# Mutating a nanobody against a bacterial addiction module antidote protein

The starting design is a nanobody that meets its target, a bacterial addiction module antidote protein, with all three CDR loops and part of its framework. The structures and outcomes described here are predictions from a model, and none has been tested by experiment.

Target sequence: MTEKIKISALPEFDASELLGSEEDIAAYLTTVLEENDPALLAAALGDIARARGMSQVAKDAGIAREALYKALRPGSEPRFETISRVCAALGVRLVAQPLHPAD

Starting nanobody: EVQVVESGGGLVQPGGSLRLSCAASGFTPSERIYGMAWYRQAPGNQHERVAIIRLSGSADYRDSVKGRFTISRDNAKNTGYLQMNSLKSEDTAVYYCATIVGYGPDVDDADAYWGQGTQVTVSS

Structure prediction before any mutation:
Amino acid sequence: MTEKIKISALPEFDASELLGSEEDIAAYLTTVLEENDPALLAAALGDIARARGMSQVAKDAGIAREALYKALRPGSEPRFETISRVCAALGVRLVAQPLHPAD
Amino acid sequence: EVQVVESGGGLVQPGGSLRLSCAASGFTPSERIYGMAWYRQAPGNQHERVAIIRLSGSADYRDSVKGRFTISRDNAKNTGYLQMNSLKSEDTAVYYCATIVGYGPDVDDADAYWGQGTQVTVSS
């Protein structure tokens, strides 16, 4: 029988390991963007920034730390410029793909 | 409902090889796998992580298995594998595949799923 466990309860596991490289971050953000929900993107960037260190991400993005917290909280609607700066600070770039590439 | 089934265990002599499989199924359309990790538990011990593979395909290993074990996954089939070479008696354990699944923006809210495990026994 399959057991369901919160990842916070897994032995020797830290959720930040899922985001250990720029490739991991890009793969994760791509899955989030497939939901087509801008609020999910802001929240996902918040998760990544907390895992990497909010103060360091804010510095690299050129945004005050408090403003970054506000911009990336769940339900926030940050400007695209803010999203773009945060992505660049995390070493990733957003690109467009057709919604239905193999119709 | 998400189901995880580990298989491929068995009895082998030291120096032998086994390939474990992790089949995951039962996902809703909104659920996705963020990563897979293999754990093992020997009698009297805590569960210990052996290997992890991420969405990008990057992997990390416990020091004691580096160079002997290789984790991989087939995203199209929601299947993971652990190739175990040069097996030692110390590798004897039940092996569990933790499949990390979610559908929201918060990775900390994802869940892990593992099955009944598959027994690996290395004895001379």

Numbering is sequential along each chain, and residues belong to the nanobody unless assigned to the target. Ala112 and Trp114 pair with the backbone of the target's N-terminal strand, while Ile100 lies against target Ile7, Phe13 and Leu18. CDR2 faces the acidic helix carrying target Glu23 and Asp24, and Pro105 in CDR3 rests on target Ala43 and Ala44. This is the first baseline; mutations carry forward only when a design improves on the current one.

1. With p.Ile52Trp, p.Asp106Tyr and p.Asp111Tyr, predicted binding is about the same. Trp52 adds contact with target Leu18, and Tyr106 removes a negative charge beside target Asp47 but finds no steady partner. Tyr111 trades salt bridges to target Lys4 and Lys6 for packing along that strand. Gains and losses may cancel.

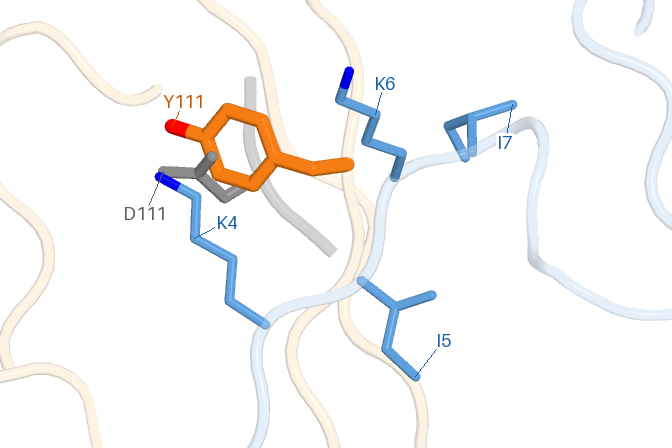
The p.Asp111Tyr site, with the old side chain gray, the new one orange, and target Lys4, Ile5, Lys6 and Ile7 blue. In every panel, a dashed line is a polar contact in that particular model; the text follows the consensus of the predictions, so the two can differ.

2. Combining p.Ser56Asn, p.Ala110Tyr and p.Ala112Asn weakens predicted binding. The nanobody adopts a different pose, with Tyr110 against target Ala15, Arg50 and Ala51. Position 56 loses its hydrogen bond to target Asp24, and position 112 its backbone pairing with target Ile5, suggesting that the new contacts replace these anchors poorly.

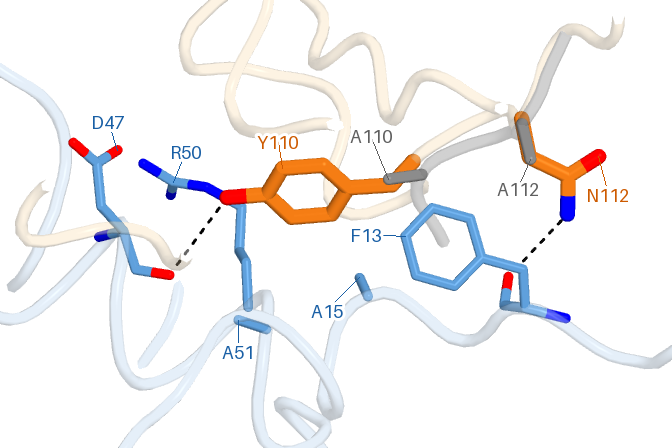
Mutations p.Ala110Tyr and p.Ala112Asn near target Phe13, Ala15 and Arg50, with the old binder overlaid on the new pose.

3. Predicted binding is weaker with p.Gly104Ala and p.Ala112Pro. Position 104 contributes little contact in either form. Pro112 loses the pairing with target Ile5 and the packing against target Leu10. Proline has no backbone NH to donate, which plausibly explains the broken pairing.

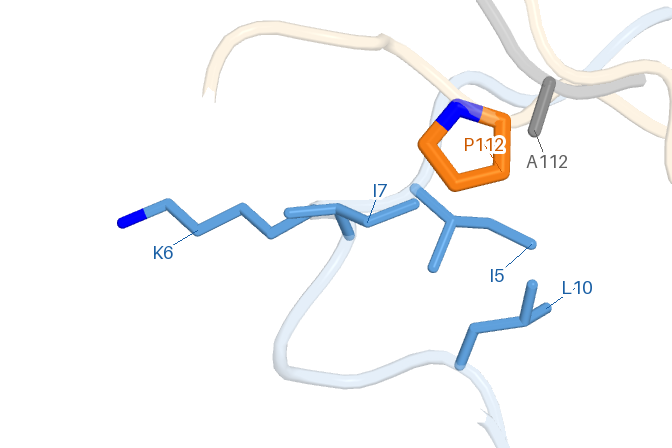
Mutation p.Ala112Pro beside target Ile5, Lys6 and Leu10.

4. The pair p.Arg54Asn and p.Pro105Ala leaves predicted binding essentially unchanged. Asn54 keeps the hydrogen bond to the backbone of target Glu17 and adds one to target Asp24. Ala105 loses proline's packing, but its backbone still bonds to target Tyr28.

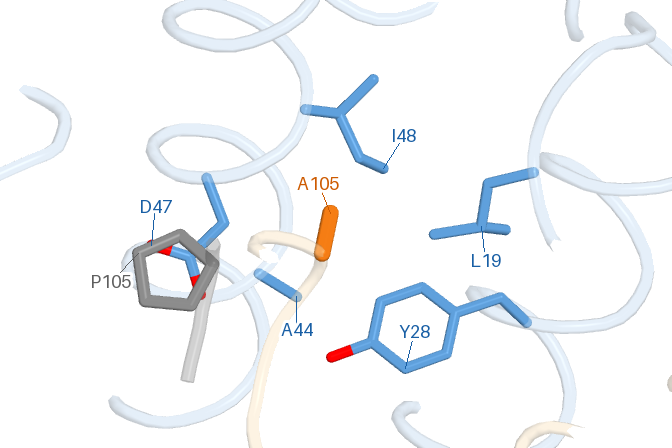
Mutation p.Pro105Ala near target Tyr28, Ala44 and Asp47, with the old binder overlaid on the new pose.

5. The design carrying p.Ala112Ile and p.Tyr113Leu has weaker predicted binding. In the baseline, Ala112 pairs with target Ile5 and Tyr113 lies against target Thr2 and Lys4. The variant cannot be placed reliably, so disruption along this strand is only a guess.

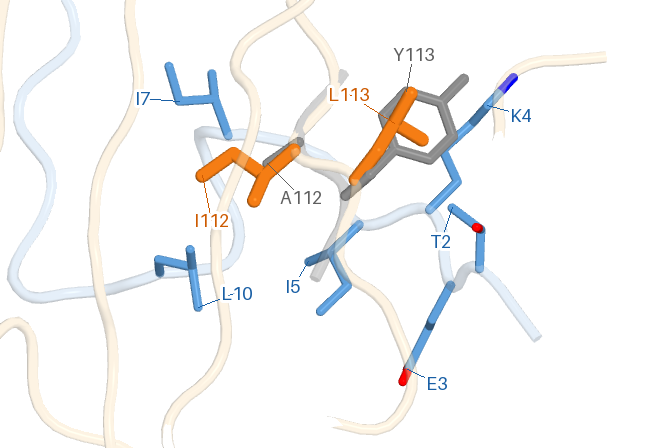
Mutations p.Ala112Ile and p.Tyr113Leu with target Thr2, Lys4, Ile5 and Leu10.

6. Introducing p.Gly35Leu and p.Ala110Ser makes little difference to predicted binding. Leu35 reaches target Phe13 and Leu18, but Ile52 loses target Phe13 and Tyr39 loses target Leu10, so packing seems merely redistributed. Ser110 exchanges packing against target Ile7 for a backbone hydrogen bond to it.

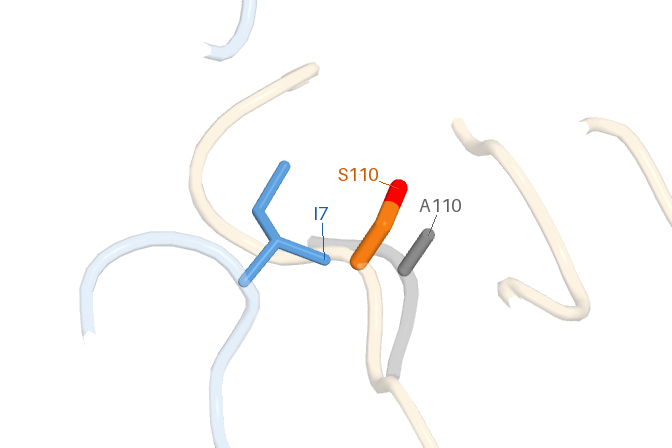
Mutation p.Ala110Ser beside target Ile7.

7. With p.Ser56Met and p.Ala112Phe, predicted binding is weaker. Bulky hydrophobic groups replace small residues that bonded to target Asp24 and Ile5, respectively. Crowding is plausible, but no dependable pose emerges to show it.

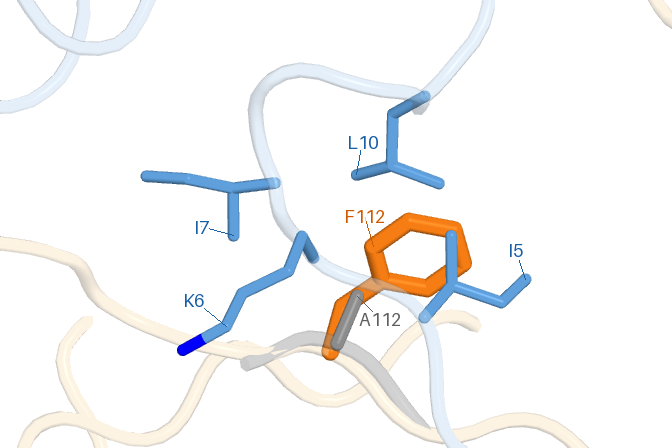
Mutation p.Ala112Phe near target Ile5, Ile7 and Leu10, with the variant overlaid on the earlier pose.

8. Together, p.Tyr34His, p.Ser56Asp and p.Asp111Asn give weaker predicted binding. The pose shifts, taking position 34 from target Leu18 and Tyr28 to target Arg50 and Ala51. Asp56 puts a negative charge beside target Asp24, probably turning a hydrogen bond into repulsion, and Asn111 gives up the lysine salt bridges.

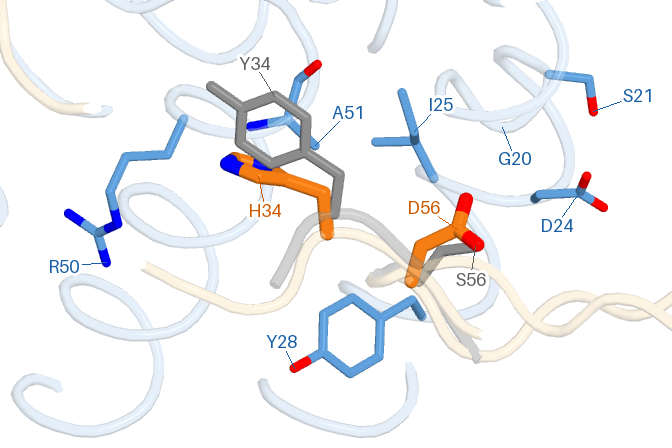
Mutations p.Ser56Asp and p.Tyr34His near target Asp24, Tyr28 and Arg50, with the old binder overlaid on the new pose.

9. With p.Tyr34Phe, p.Ser58Arg and p.Asp106Asn, predicted binding is stronger. Ser58 only grazes target Asp24, whereas Arg58 forms a salt bridge with it and a hydrogen bond to target Ser21. Asn106 removes the like charge near target Asp47, and Phe34 stays against target Tyr28. Better charge matching is a likely cause, though the individual effects are not separated. This design becomes the baseline.

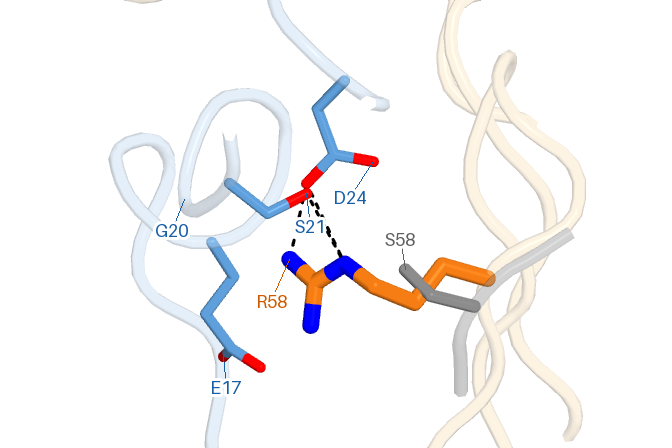
Mutation p.Ser58Arg with target Glu17, Ser21 and Asp24.

10. Changing CDR2 by p.Leu55Tyr, p.Ser56Thr and p.Arg58Tyr makes predicted binding far weaker. In the baseline, Leu55 contacts target Ala27 and Thr31, while Ser56 and Arg58 both engage target Asp24. Tyrosine cannot supply arginine's salt bridge, but the variant's placement is too uncertain to say more.

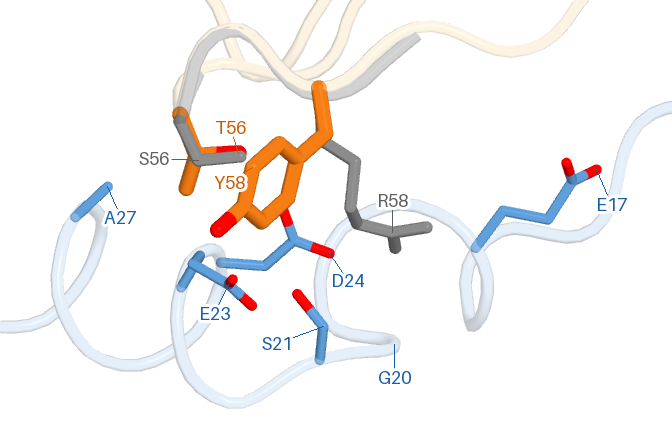
Mutations p.Ser56Thr and p.Arg58Tyr near target Ser21, Glu23 and Asp24, with the variant overlaid on the earlier pose.

11. For p.Ser56Phe with p.Arg58Tyr, predicted binding is far weaker. Phe56 finds hydrophobic partners, including target Ile25, Tyr28 and Ile48, but the polar bonds from these positions to target Ser21 and Asp24 disappear. Arg32 also loses target Glu35 and comes near the like-charged target Arg50. The added packing apparently cannot compensate.

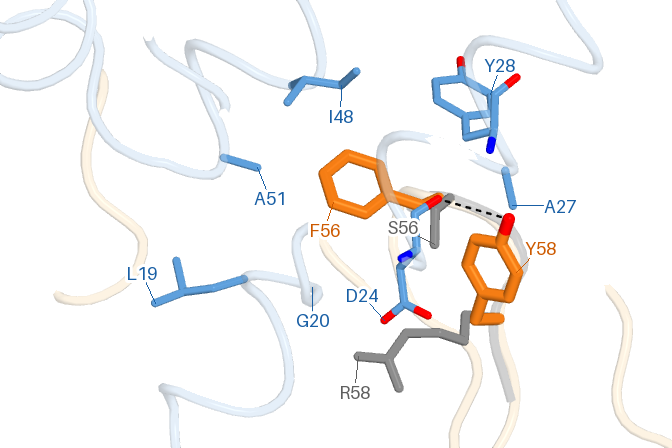
Mutations p.Ser56Phe and p.Arg58Tyr near target Asp24, Tyr28 and Ile48, with the old binder overlaid on the new pose.

12. Pairing p.Ser56Lys with p.Ala112Ile greatly weakens predicted binding. Despite its positive charge, Lys56 leaves target Glu23 and Asp24 for target Ala27, and Arg58 loses target Ser21. Ile112 keeps the strand pairing and gains packing, so the contacts point toward CDR2 without clearing either mutation.

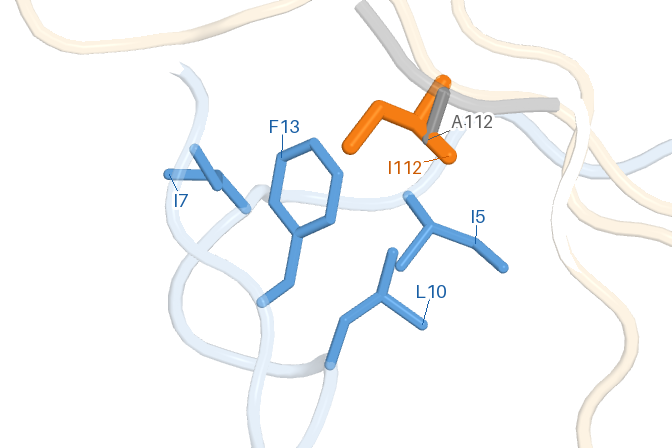
Mutation p.Ala112Ile near target Ile5, Leu10 and Phe13, with the old binder overlaid on the new pose.

13. After p.Pro105Ala, p.Asp108Pro and p.Ala112Gly, predicted binding stays about level. Ala105 preserves proline's contacts, and Pro108 settles against target Asp47. Gly112 loses target Leu10 but still pairs with target Ile5, suggesting that alanine's methyl group is dispensable here.

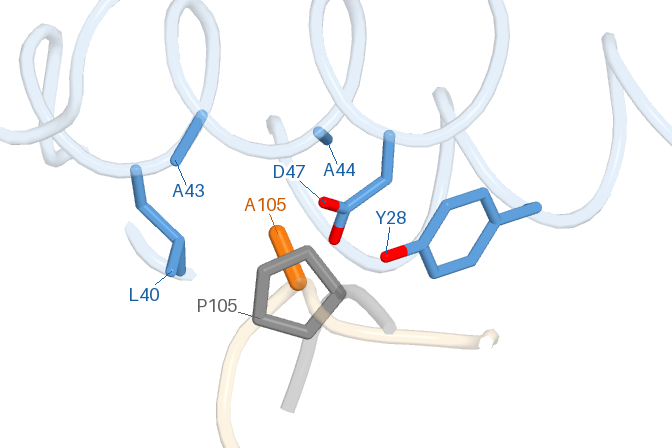
Mutation p.Pro105Ala with target Tyr28, Leu40, Ala43 and Ala44.

14. The combination of p.Arg32Ile and p.Pro105Gly gives stronger predicted binding. Ile32 rests against target Thr31, giving up hydrogen bonds to it and a salt bridge to target Glu35. Gly105 sheds proline's packing but keeps the bond to target Tyr28, and the backbones of Gly105 and Val107 now bond to target Asp47. Glycine may let the loop fit more closely. Both mutations join the baseline.

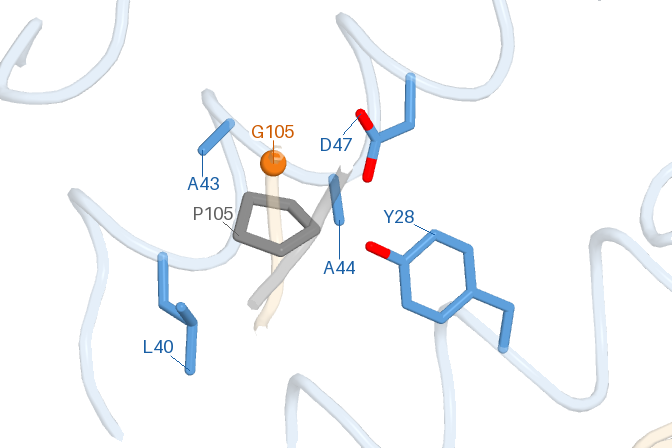
Mutation p.Pro105Gly with target Tyr28, Ala44 and Asp47.

15. With p.Arg58Ser, p.Gly105Val and p.Asn106Asp, predicted binding is much weaker. Ser58 loses the bonds to target Ser21 and Asp24, and Asp106 again places a negative charge by target Asp47. Val105 touches target Ala43 and Ala44 but lacks glycine's backbone hydrogen bonds. All three changes may contribute.

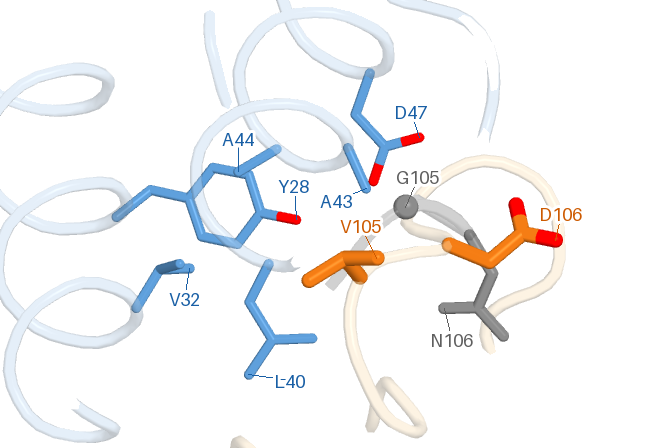
Mutations p.Gly105Val and p.Asn106Asp with target Tyr28, Ala43, Ala44 and Asp47.

16. Introducing p.Gly105Asp and p.Asp111Glu weakens predicted binding. Asp105 contacts target Leu40 instead of bonding to target Tyr28 and Asp47. Glu111 remains negative yet loses the salt bridges to target Lys4 and Lys6, so conserving a charge need not conserve its contacts.

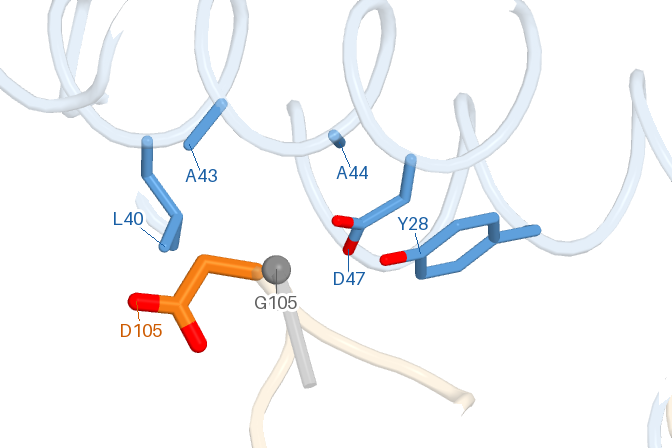
Mutation p.Gly105Asp with target Tyr28, Leu40 and Asp47.

17. The design with p.Asn106Leu, p.Asp109Gly and p.Asp111Gln roughly matches the baseline in predicted binding. Leu106 swaps a backbone hydrogen bond for packing against target Ala43, Ala44 and Asp47. Positions 109 and 111 lose their lysine salt bridges, while Gln111 bonds to the backbone of target Ile5. Those bridges appear replaceable.

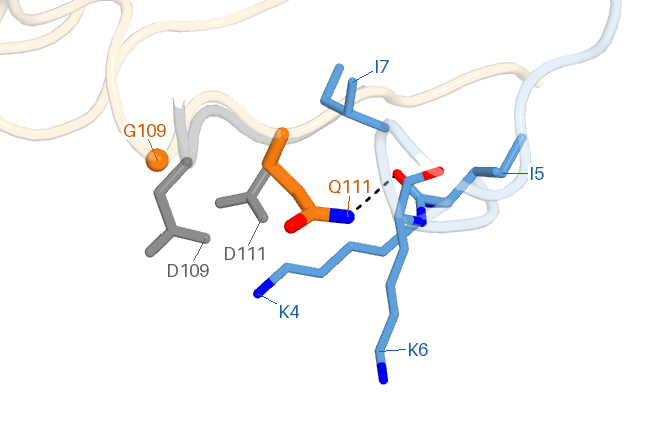
Mutations p.Asp111Gln and p.Asp109Gly beside target Lys4, Ile5 and Lys6.

18. For p.Ile100Thr with p.Gly105Ile, predicted binding is weaker. The smaller, more polar Thr100 keeps target Ile7 and Phe13 but no longer reaches target Leu10 or Leu18. Ile105 loses the bond to target Tyr28, and Val107 its bond to target Asp47. Reduced burial, a poorer loop fit or both could be responsible.

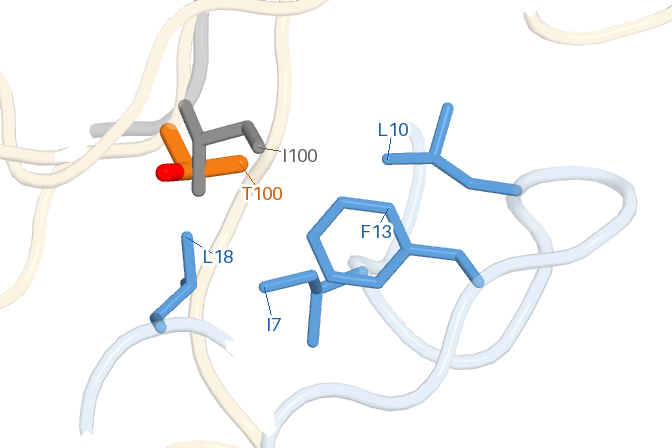
Mutation p.Ile100Thr among target Ile7, Leu10, Phe13 and Leu18.

19. Together, p.Ser56Asp, p.Val107Leu and p.Asp111Thr make predicted binding far weaker. Asp56 sits by target Glu23 and Asp24, where repulsion is likely, and nearby Arg54 loses packing and its hydrogen bond to target Glu17. Leu107 retains valine's packing without the bond to target Asp47, and Thr111 loses the lysine salt bridges.

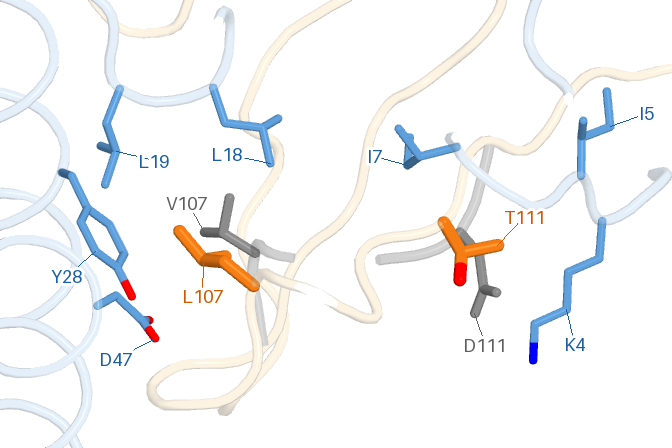
Mutations p.Val107Leu and p.Asp111Thr with target Lys4, Leu19, Tyr28 and Asp47.

The best overall is design 14, which carries p.Arg32Ile, p.Tyr34Phe, p.Ser58Arg, p.Pro105Gly and p.Asp106Asn. Its predicted binding is far stronger than that of the starting design, and its interface is modelled with moderate confidence.

Final nanobody: EVQVVESGGGLVQPGGSLRLSCAASGFTPSEIIFGMAWYRQAPGNQHERVAIIRLSGRADYRDSVKGRFTISRDNAKNTGYLQMNSLKSEDTAVYYCATIVGYGGNVDDADAYWGQGTQVTVSS

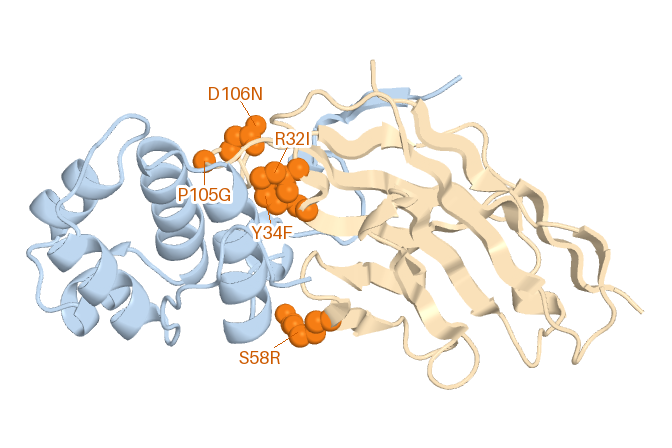
The whole final complex, with the target pale blue, the nanobody pale orange, and side chains that differ from the start as orange spheres.

Because every design changes several residues, the target's preferences at single positions are inferences. Around target Asp24, the predictions favor a small hydrogen-bonding serine at position 56 and a long, positive arginine at 58. Near target Tyr28 and Asp47, they favor glycine at 105 and an uncharged residue at 106, with the loop backbone supplying hydrogen bonds. They also favor hydrophobic side chains at 32 and 34, and isoleucine at 100 over target Ile7, Leu10, Phe13 and Leu18. Along the target's strand, they favor backbone pairing through 112 and 114, with alanine or glycine at 112, while the charges at 109 and 111 seem less important. The changes they disfavor are replacing Ser56 or Arg58, placing acidic groups beside target Asp24 or Asp47, putting branched side chains at 105, and introducing proline or any side chain larger than alanine's at 112.